The target is the nucleoid-associated protein Desgi_0110 from Eubacteriales.

Target sequence: MMNNMGNFMPLVQELQEQLKKMTVKVSAGEGAVQIVMNGNQEVVQLHFKPESVQDPARLAQLTTEAFNEGMRESKKMVREQLSKLTGGLAIPTVPGLI

Starting antibody Fv, with heavy (HC) and light (LC) chains each numbered sequentially: VH: QVQLVQSGAEVKKPGSSVKVSCKASGGSLRYEIISWVRQAPGQGLEWMGWIFVLAGMTNYAQKFQGRVIITADESSNTAYMELNSLKSEDTAVYYCAKAIKKYDPDTGRYYAVVAAIWGQGTMVTVSS VL: DIVLTQTPLSLPVSLGDQASISCRSSQSLLDSDGNTFLHWYLQKPGQSPKLLIYKVSNRASGVPDRFSGSGSGTDFTLKISRVEAEDLGVYFCSQQDTVLPLTFGAGTKLELK

Here is the predicted structure of the unmutated complex.
Amino acid sequence: MMNNMGNFMPLVQELQEQLKKMTVKVSAGEGAVQIVMNGNQEVVQLHFKPESVQDPARLAQLTTEAFNEGMRESKKMVREQLSKLTGGLAIPTVPGLI
Amino acid sequence: QVQLVQSGAEVKKPGSSVKVSCKASGGSLRYEIISWVRQAPGQGLEWMGWIFVLAGMTNYAQKFQGRVIITADESSNTAYMELNSLKSEDTAVYYCAKAIKKYDPDTGRYYAVVAAIWGQGTMVTVSS
Amino acid sequence: DIVLTQTPLSLPVSLGDQASISCRSSQSLLDSDGNTFLHWYLQKPGQSPKLLIYKVSNRASGVPDRFSGSGSGTDFTLKISRVEAEDLGVYFCSQQDTVLPLTFGAGTKLELK
């Protein structure tokens, strides 16, 4: 079966280049933990309020919450940006990108 | 505003091929979805296929599979449709049309309106 | 393939009349996201088709508000509240699906009595 998989890489490369430049900021504990994450699911910046470091167990919990929210928002960014490129038409999914 | 300008009318013999061009102005074709649609004299509209230029990905209507080749050249900002093994029934005006993309806030995604902006058409006459 | 049946095929009117054009699809056009990609085009004599309405009821840029679209599922309608001379021509409905092909109705010719 012949398909367009050989031309698929330019789309993937373009999408990855655009997503690397896009960020989302998430927080937990009313700003006690703030994370900036890009569309390639990389943490760009992590910030703790100084008073938050006094309770390491709570800080770990809030950091986990912020990371997980950042991951969800990053995946949402991927889907949105892919649809902007493709117009929502049927394009094969890329393993590991979504 | 992106405008699509097509190549001039052609007269062809049965069994030959035709290649119609569709040049974009006012914007790059790189991220565009270009459809080809034809209209036989006094008849309705018939979609032939589209190309997503960035990926070079094509989709052809089953009726034309094996006879139609849709391509694009980013450097000249031009899309092409080639129809092979021409028959008299292929006599028609051939249009290129580009999609527009709209954001849907309910889904958080974009969708295309395919065939939104049309070229002026190219008459292809196939006669023996 | 999805078949679109337009009625009437010819619609004679006087200027100022209300006009109504029907498009019926062979299957529901409601997709899994709740979208319906049913579009309307106008082709004036000697011109290429022009997008008029997209997704059932959304007017394309520059389209007067005397044009309205409605419908759901398999049954769709284009209405013109007061026909003007510039509205004469052939109206096509079309459907767009992610699987393809795109299909068009046979057209409705809006013409003067």

All structures and binding outcomes here are computational predictions, and none has been measured.

## Round 1

With HC F52L + LC T98P, computed binding goes up. In CDR-H2, the smaller leucine gives up packing against target L11 and L85 and meets T86 instead. In CDR-L3, threonine only grazes the target's G88 and A90, whereas the nonpolar proline ring rests on L89. Either substitution could be responsible, and both enter the baseline.

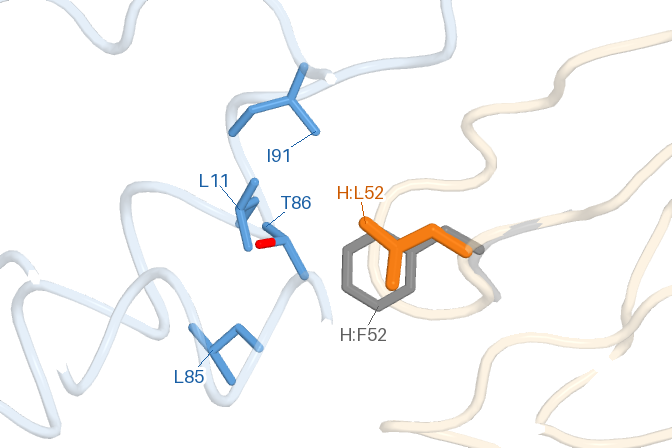
HC F52L near target L11, L85, T86 and I91, with the old side chain gray, the new one orange and target residues blue. Throughout, dashed lines are the polar contacts of just the one model drawn; only those that persist from model to model count as bonds in the text.

## Round 2

HC T58N + Y103D + G108D + Y110L gives a large predicted loss, with no reliable pose. In the baseline, HC T58 hydrogen-bonds to target N3 and N4, and both CDR-H3 tyrosines lie against target E80. Introducing aspartates near that glutamate may cause repulsion, though no substitution is isolated. The baseline stands.

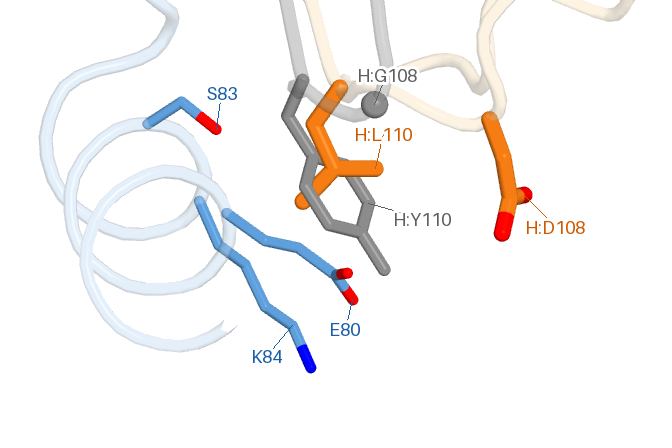
HC Y110L and G108D overlaid on the earlier pose, with target E80, S83 and K84.

## Round 3

HC L54F + R109T + LC V99I + L100F is predicted to be helpful. HC F54 keeps leucine's contacts with target L11 and E14 and also reaches L85. HC T109 removes a positive charge near target R79 and packs against R79 and S83. Neither LC position makes firm contact. Fuller hydrophobic packing and less repulsion are plausible causes, and the whole set is carried forward.

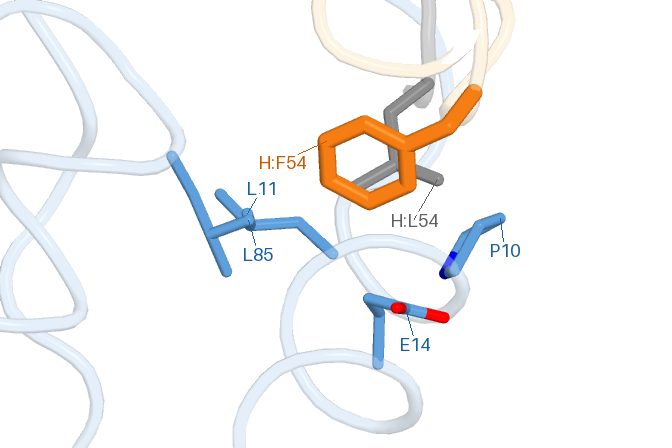
HC L54F with target P10, L11, E14 and L85.

## Round 4

Computed binding goes down sharply with HC Y31T + Y103I + A112G + LC F100G, and the complex cannot be modelled confidently. Baseline HC Y31, in CDR-H1, hydrogen-bonds to target E14 and Q18 and packs against E14 and L85, while HC A112 sits on target G87. Every replacement is smaller, so lost packing may contribute. None is kept.

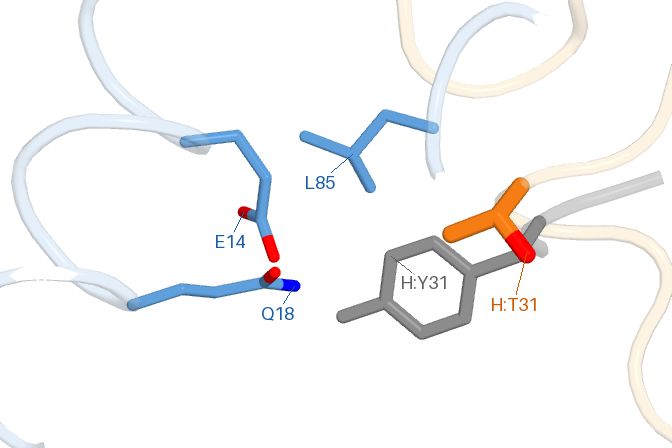
HC Y31T overlaid on the earlier pose, with target E14, Q18 and L85.

## Round 5

HC F54Y + Y111E is expected to hurt badly and is dropped. HC Y54 gains a hydrogen bond to target E14 but loses L85, and HC Y103 stops packing against target E80. HC position 111 only brushes target G87 before and after. The hydroxyl may suit the leucine patch poorly, or the glutamate may disturb CDR-H3.

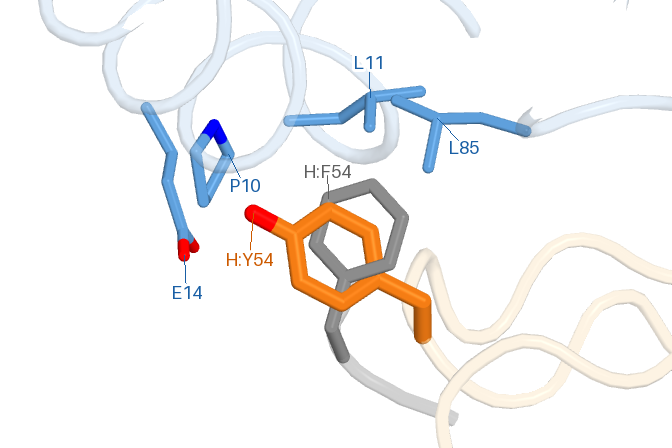
HC F54Y with target P10, L11, E14 and L85.

## Round 6

A large predicted loss follows HC F54M + Y103F + Y111L + LC I99L. HC M54 retains phenylalanine's partners, and HC L111 and LC L99 remain peripheral. The clearest difference is that HC F103 no longer holds target E80, hinting at a role for the tyrosine hydroxyl, although the contacts explain little of the decline. The baseline is unchanged.

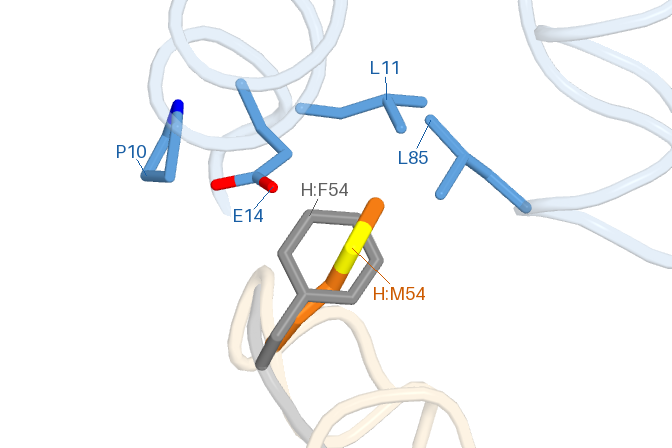
HC F54M with target P10, L11, E14 and L85.

## Round 7

LC P101S alone yields a predicted gain and joins the baseline. Neither residue contacts the target steadily, but the neighbours do: LC P98 gains a backbone hydrogen bond with target A90, and LC F100 now packs against G87. HC A55 picks up target L11, while HC I33 loses L89. Removing proline's backbone constraint may let CDR-L3 fit the target's G87–A90 loop better.

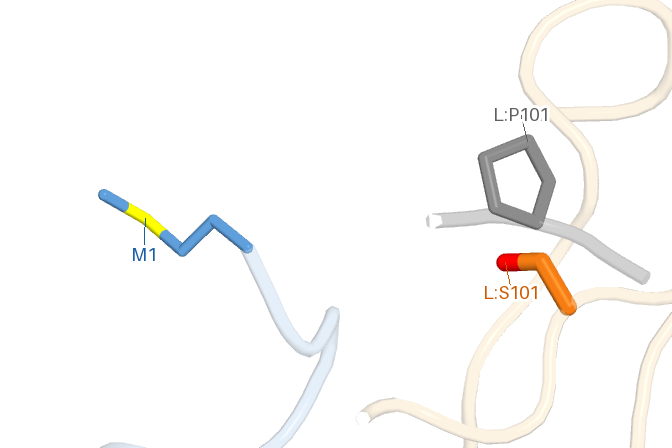
LC P101S with target M1.

## Round 8

HC L52F + G108S + Y111G + LC I99L is predicted to be harmful. The restored HC F52 packs against target L11, L85 and T86, and LC L99 against target M1, M2 and M5, where their predecessors make only glancing contact. However, HC A55 loses target L11 and HC N59 loses M2. HC positions 108 and 111 stay marginal. The added packing may displace existing contacts, and the variant is set aside.

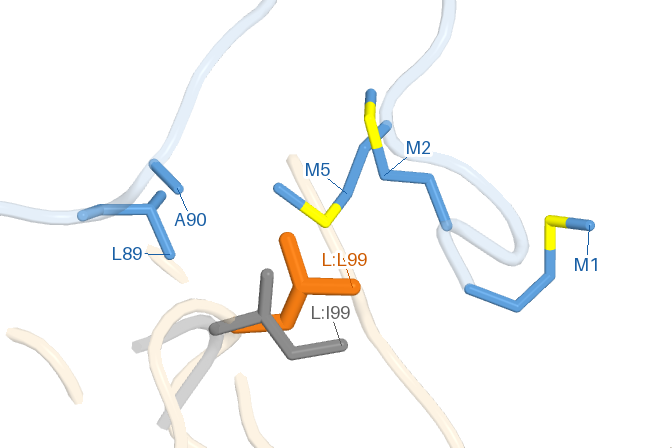
LC I99L with target M1, M2, M5, L89 and A90.

## Round 9

With HC F54Y + A55W + M57Q + K101D, computed binding goes down steeply and no dependable pose emerges. Baseline HC F54, A55 and M57 all cover target L11, and HC K101 hydrogen-bonds to the backbone of target K84. Added bulk and polarity may spoil the hydrophobic patch, and aspartate cannot replace lysine as a hydrogen-bond donor. The baseline holds.

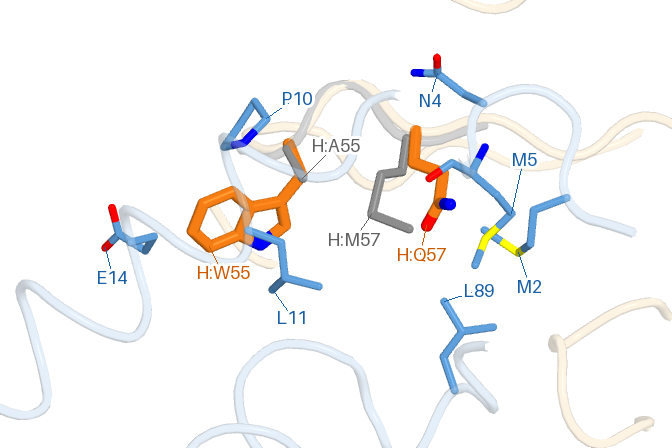
HC M57Q and A55W overlaid on the earlier pose, with target M2, N4, M5, P10, L11, E14 and L89.

## Round 10

HC Y31W + L52F + F54H + Y110I produces a large predicted loss and is discarded. With the pose uncertain, only the old contacts offer clues. The set removes HC Y31's hydroxyl near target E14 and Q18, puts a polar ring by target L11 and L85, and takes away the ring lying along target E80, S83 and K84. Any of these could matter.

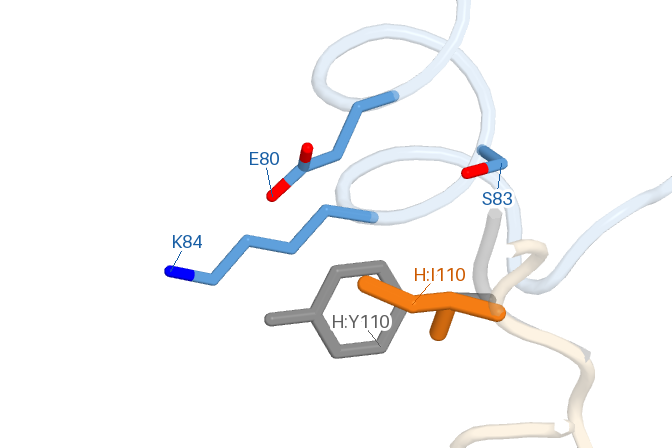
HC Y110I overlaid on the earlier pose, with target E80, S83 and K84.

## Round 11

HC T58S + K101N + Y103G + Y110F is expected to hurt severely, and its placement is unresolved. HC T58 is by now peripheral, but the other positions hold CDR-H3 against target E80, S83, K84 and G87. Shortening the lysine and removing the HC Y103 side chain probably weaken that hold. Nothing is carried forward.

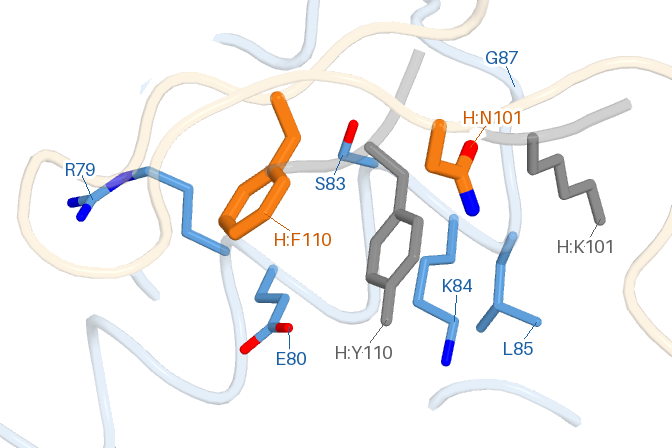
HC Y110F and K101N with target R79, E80, S83, K84, L85 and G87.

## Round 12

HC Y110S by itself causes a large predicted loss. Tyrosine packs along target E80, S83 and K84 and makes a backbone hydrogen bond to S83, whereas serine only skims the surface. HC K101 also loses target K84 and G87, suggesting that the ring helps seat neighbouring parts of CDR-H3. Tyrosine stays.

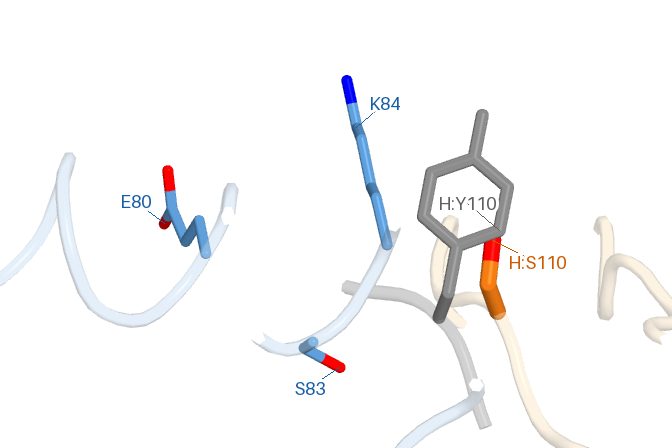
HC Y110S with target E80, S83 and K84.

## Round 13

HC Y31R is predicted to be very harmful and is not retained. Arginine could in principle pair with target E14, but the pose shifts and it merely grazes L85, T86 and G87. The tyrosine's hydrogen bonds and packing disappear, as does the HC Y103 contact with target E80. This site appears to need a ring and hydroxyl more than a complementary charge.

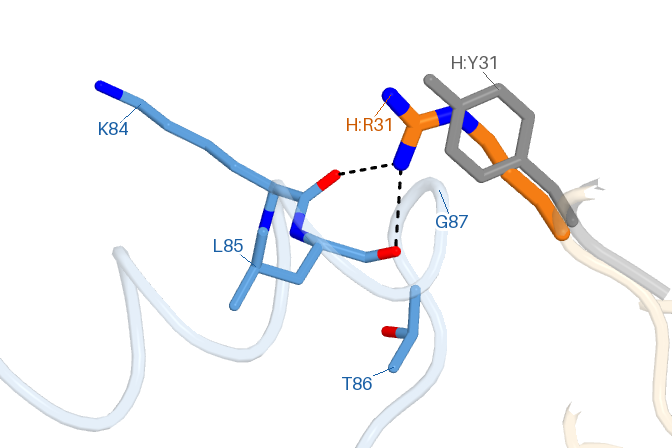
HC Y31R, with the old binder overlaid on the new pose, near target K84, L85, T86 and G87.

## Round 14

Computed binding goes down substantially with HC Y110H. Histidine still packs against target S83 and K84 and hydrogen-bonds to E80, but the E80 packing and the backbone bond to S83 are gone. HC K101 again loses its bond to target K84. As with serine, a smaller side chain seems unable to support the loop, so the baseline stands.

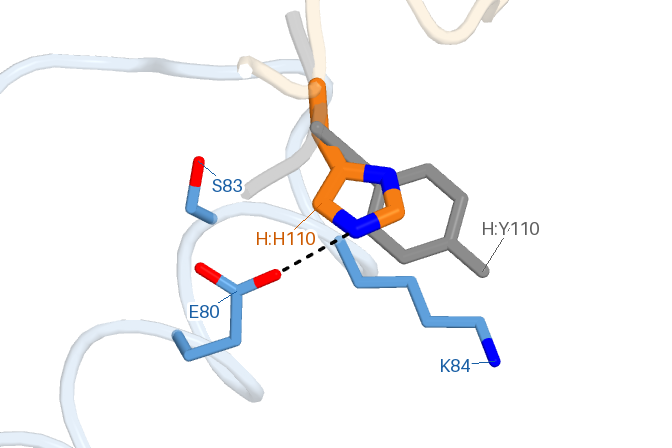
HC Y110H with target E80, S83 and K84.

## Round 15

HC Y31K + Y110F + A112I + LC F100P brings a large predicted loss, without a trustworthy pose. Both tyrosines are replaced, and LC F100's ring is removed from target G87, G88 and L89. Isoleucine may also crowd the close backbone hydrogen bond between HC A112 and target G87. The effects cannot be separated, and the variant is dropped.

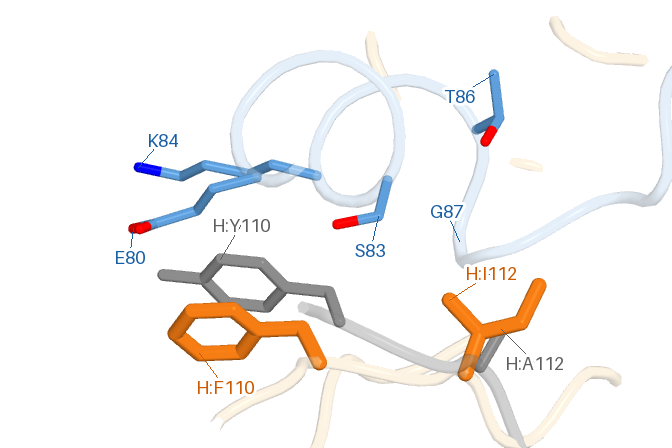
HC Y110F and A112I overlaid on the earlier pose, with target E80, S83, K84, T86 and G87.

## Resulting design

The best design is the round 7 baseline, carrying HC F52L + L54F + R109T and LC T98P + V99I + L100F + P101S. Its interface is modelled confidently, with a large predicted gain over the start.

Final sequences: VH: QVQLVQSGAEVKKPGSSVKVSCKASGGSLRYEIISWVRQAPGQGLEWMGWILVFAGMTNYAQKFQGRVIITADESSNTAYMELNSLKSEDTAVYYCAKAIKKYDPDTGTYYAVVAAIWGQGTMVTVSS VL: DIVLTQTPLSLPVSLGDQASISCRSSQSLLDSDGNTFLHWYLQKPGQSPKLLIYKVSNRASGVPDRFSGSGSGTDFTLKISRVEAEDLGVYFCSQQDPIFSLTFGAGTKLELK

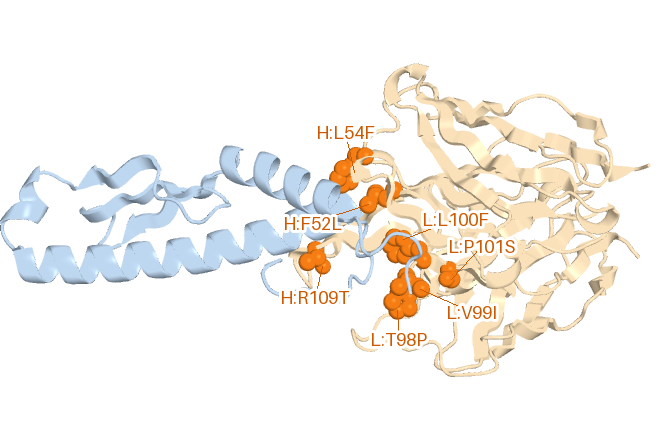
The final complex, with the target pale blue, the binder pale orange and side chains that differ from the start as orange spheres.

## What the target wants

The predictions favor tyrosine at HC 31 and HC 110, the positions where single substitutions give large losses. HC Y31 combines packing with hydrogen bonds to target E14 and Q18, beside the salt bridge from HC R30 to E14. HC Y110 covers the target helix at E80, S83 and K84, supported by HC Y103 and the hydrogen-bond donor HC K101.

Less directly, they favor nonpolar HC F54, A55 and M57 over the target's F8, L11 and L85 patch, and a neutral HC 109 near target R79. The target's G87–A90 loop suits a small HC A112, backbone hydrogen bonds, and LC P98 and F100, with serine preferred to proline at LC 101.

The predictions argue against shrinking the contact tyrosines or putting a positive charge at HC 31. Acids near target E80 and polar groups on the leucine patch also look unfavorable, though they are tested only in combination.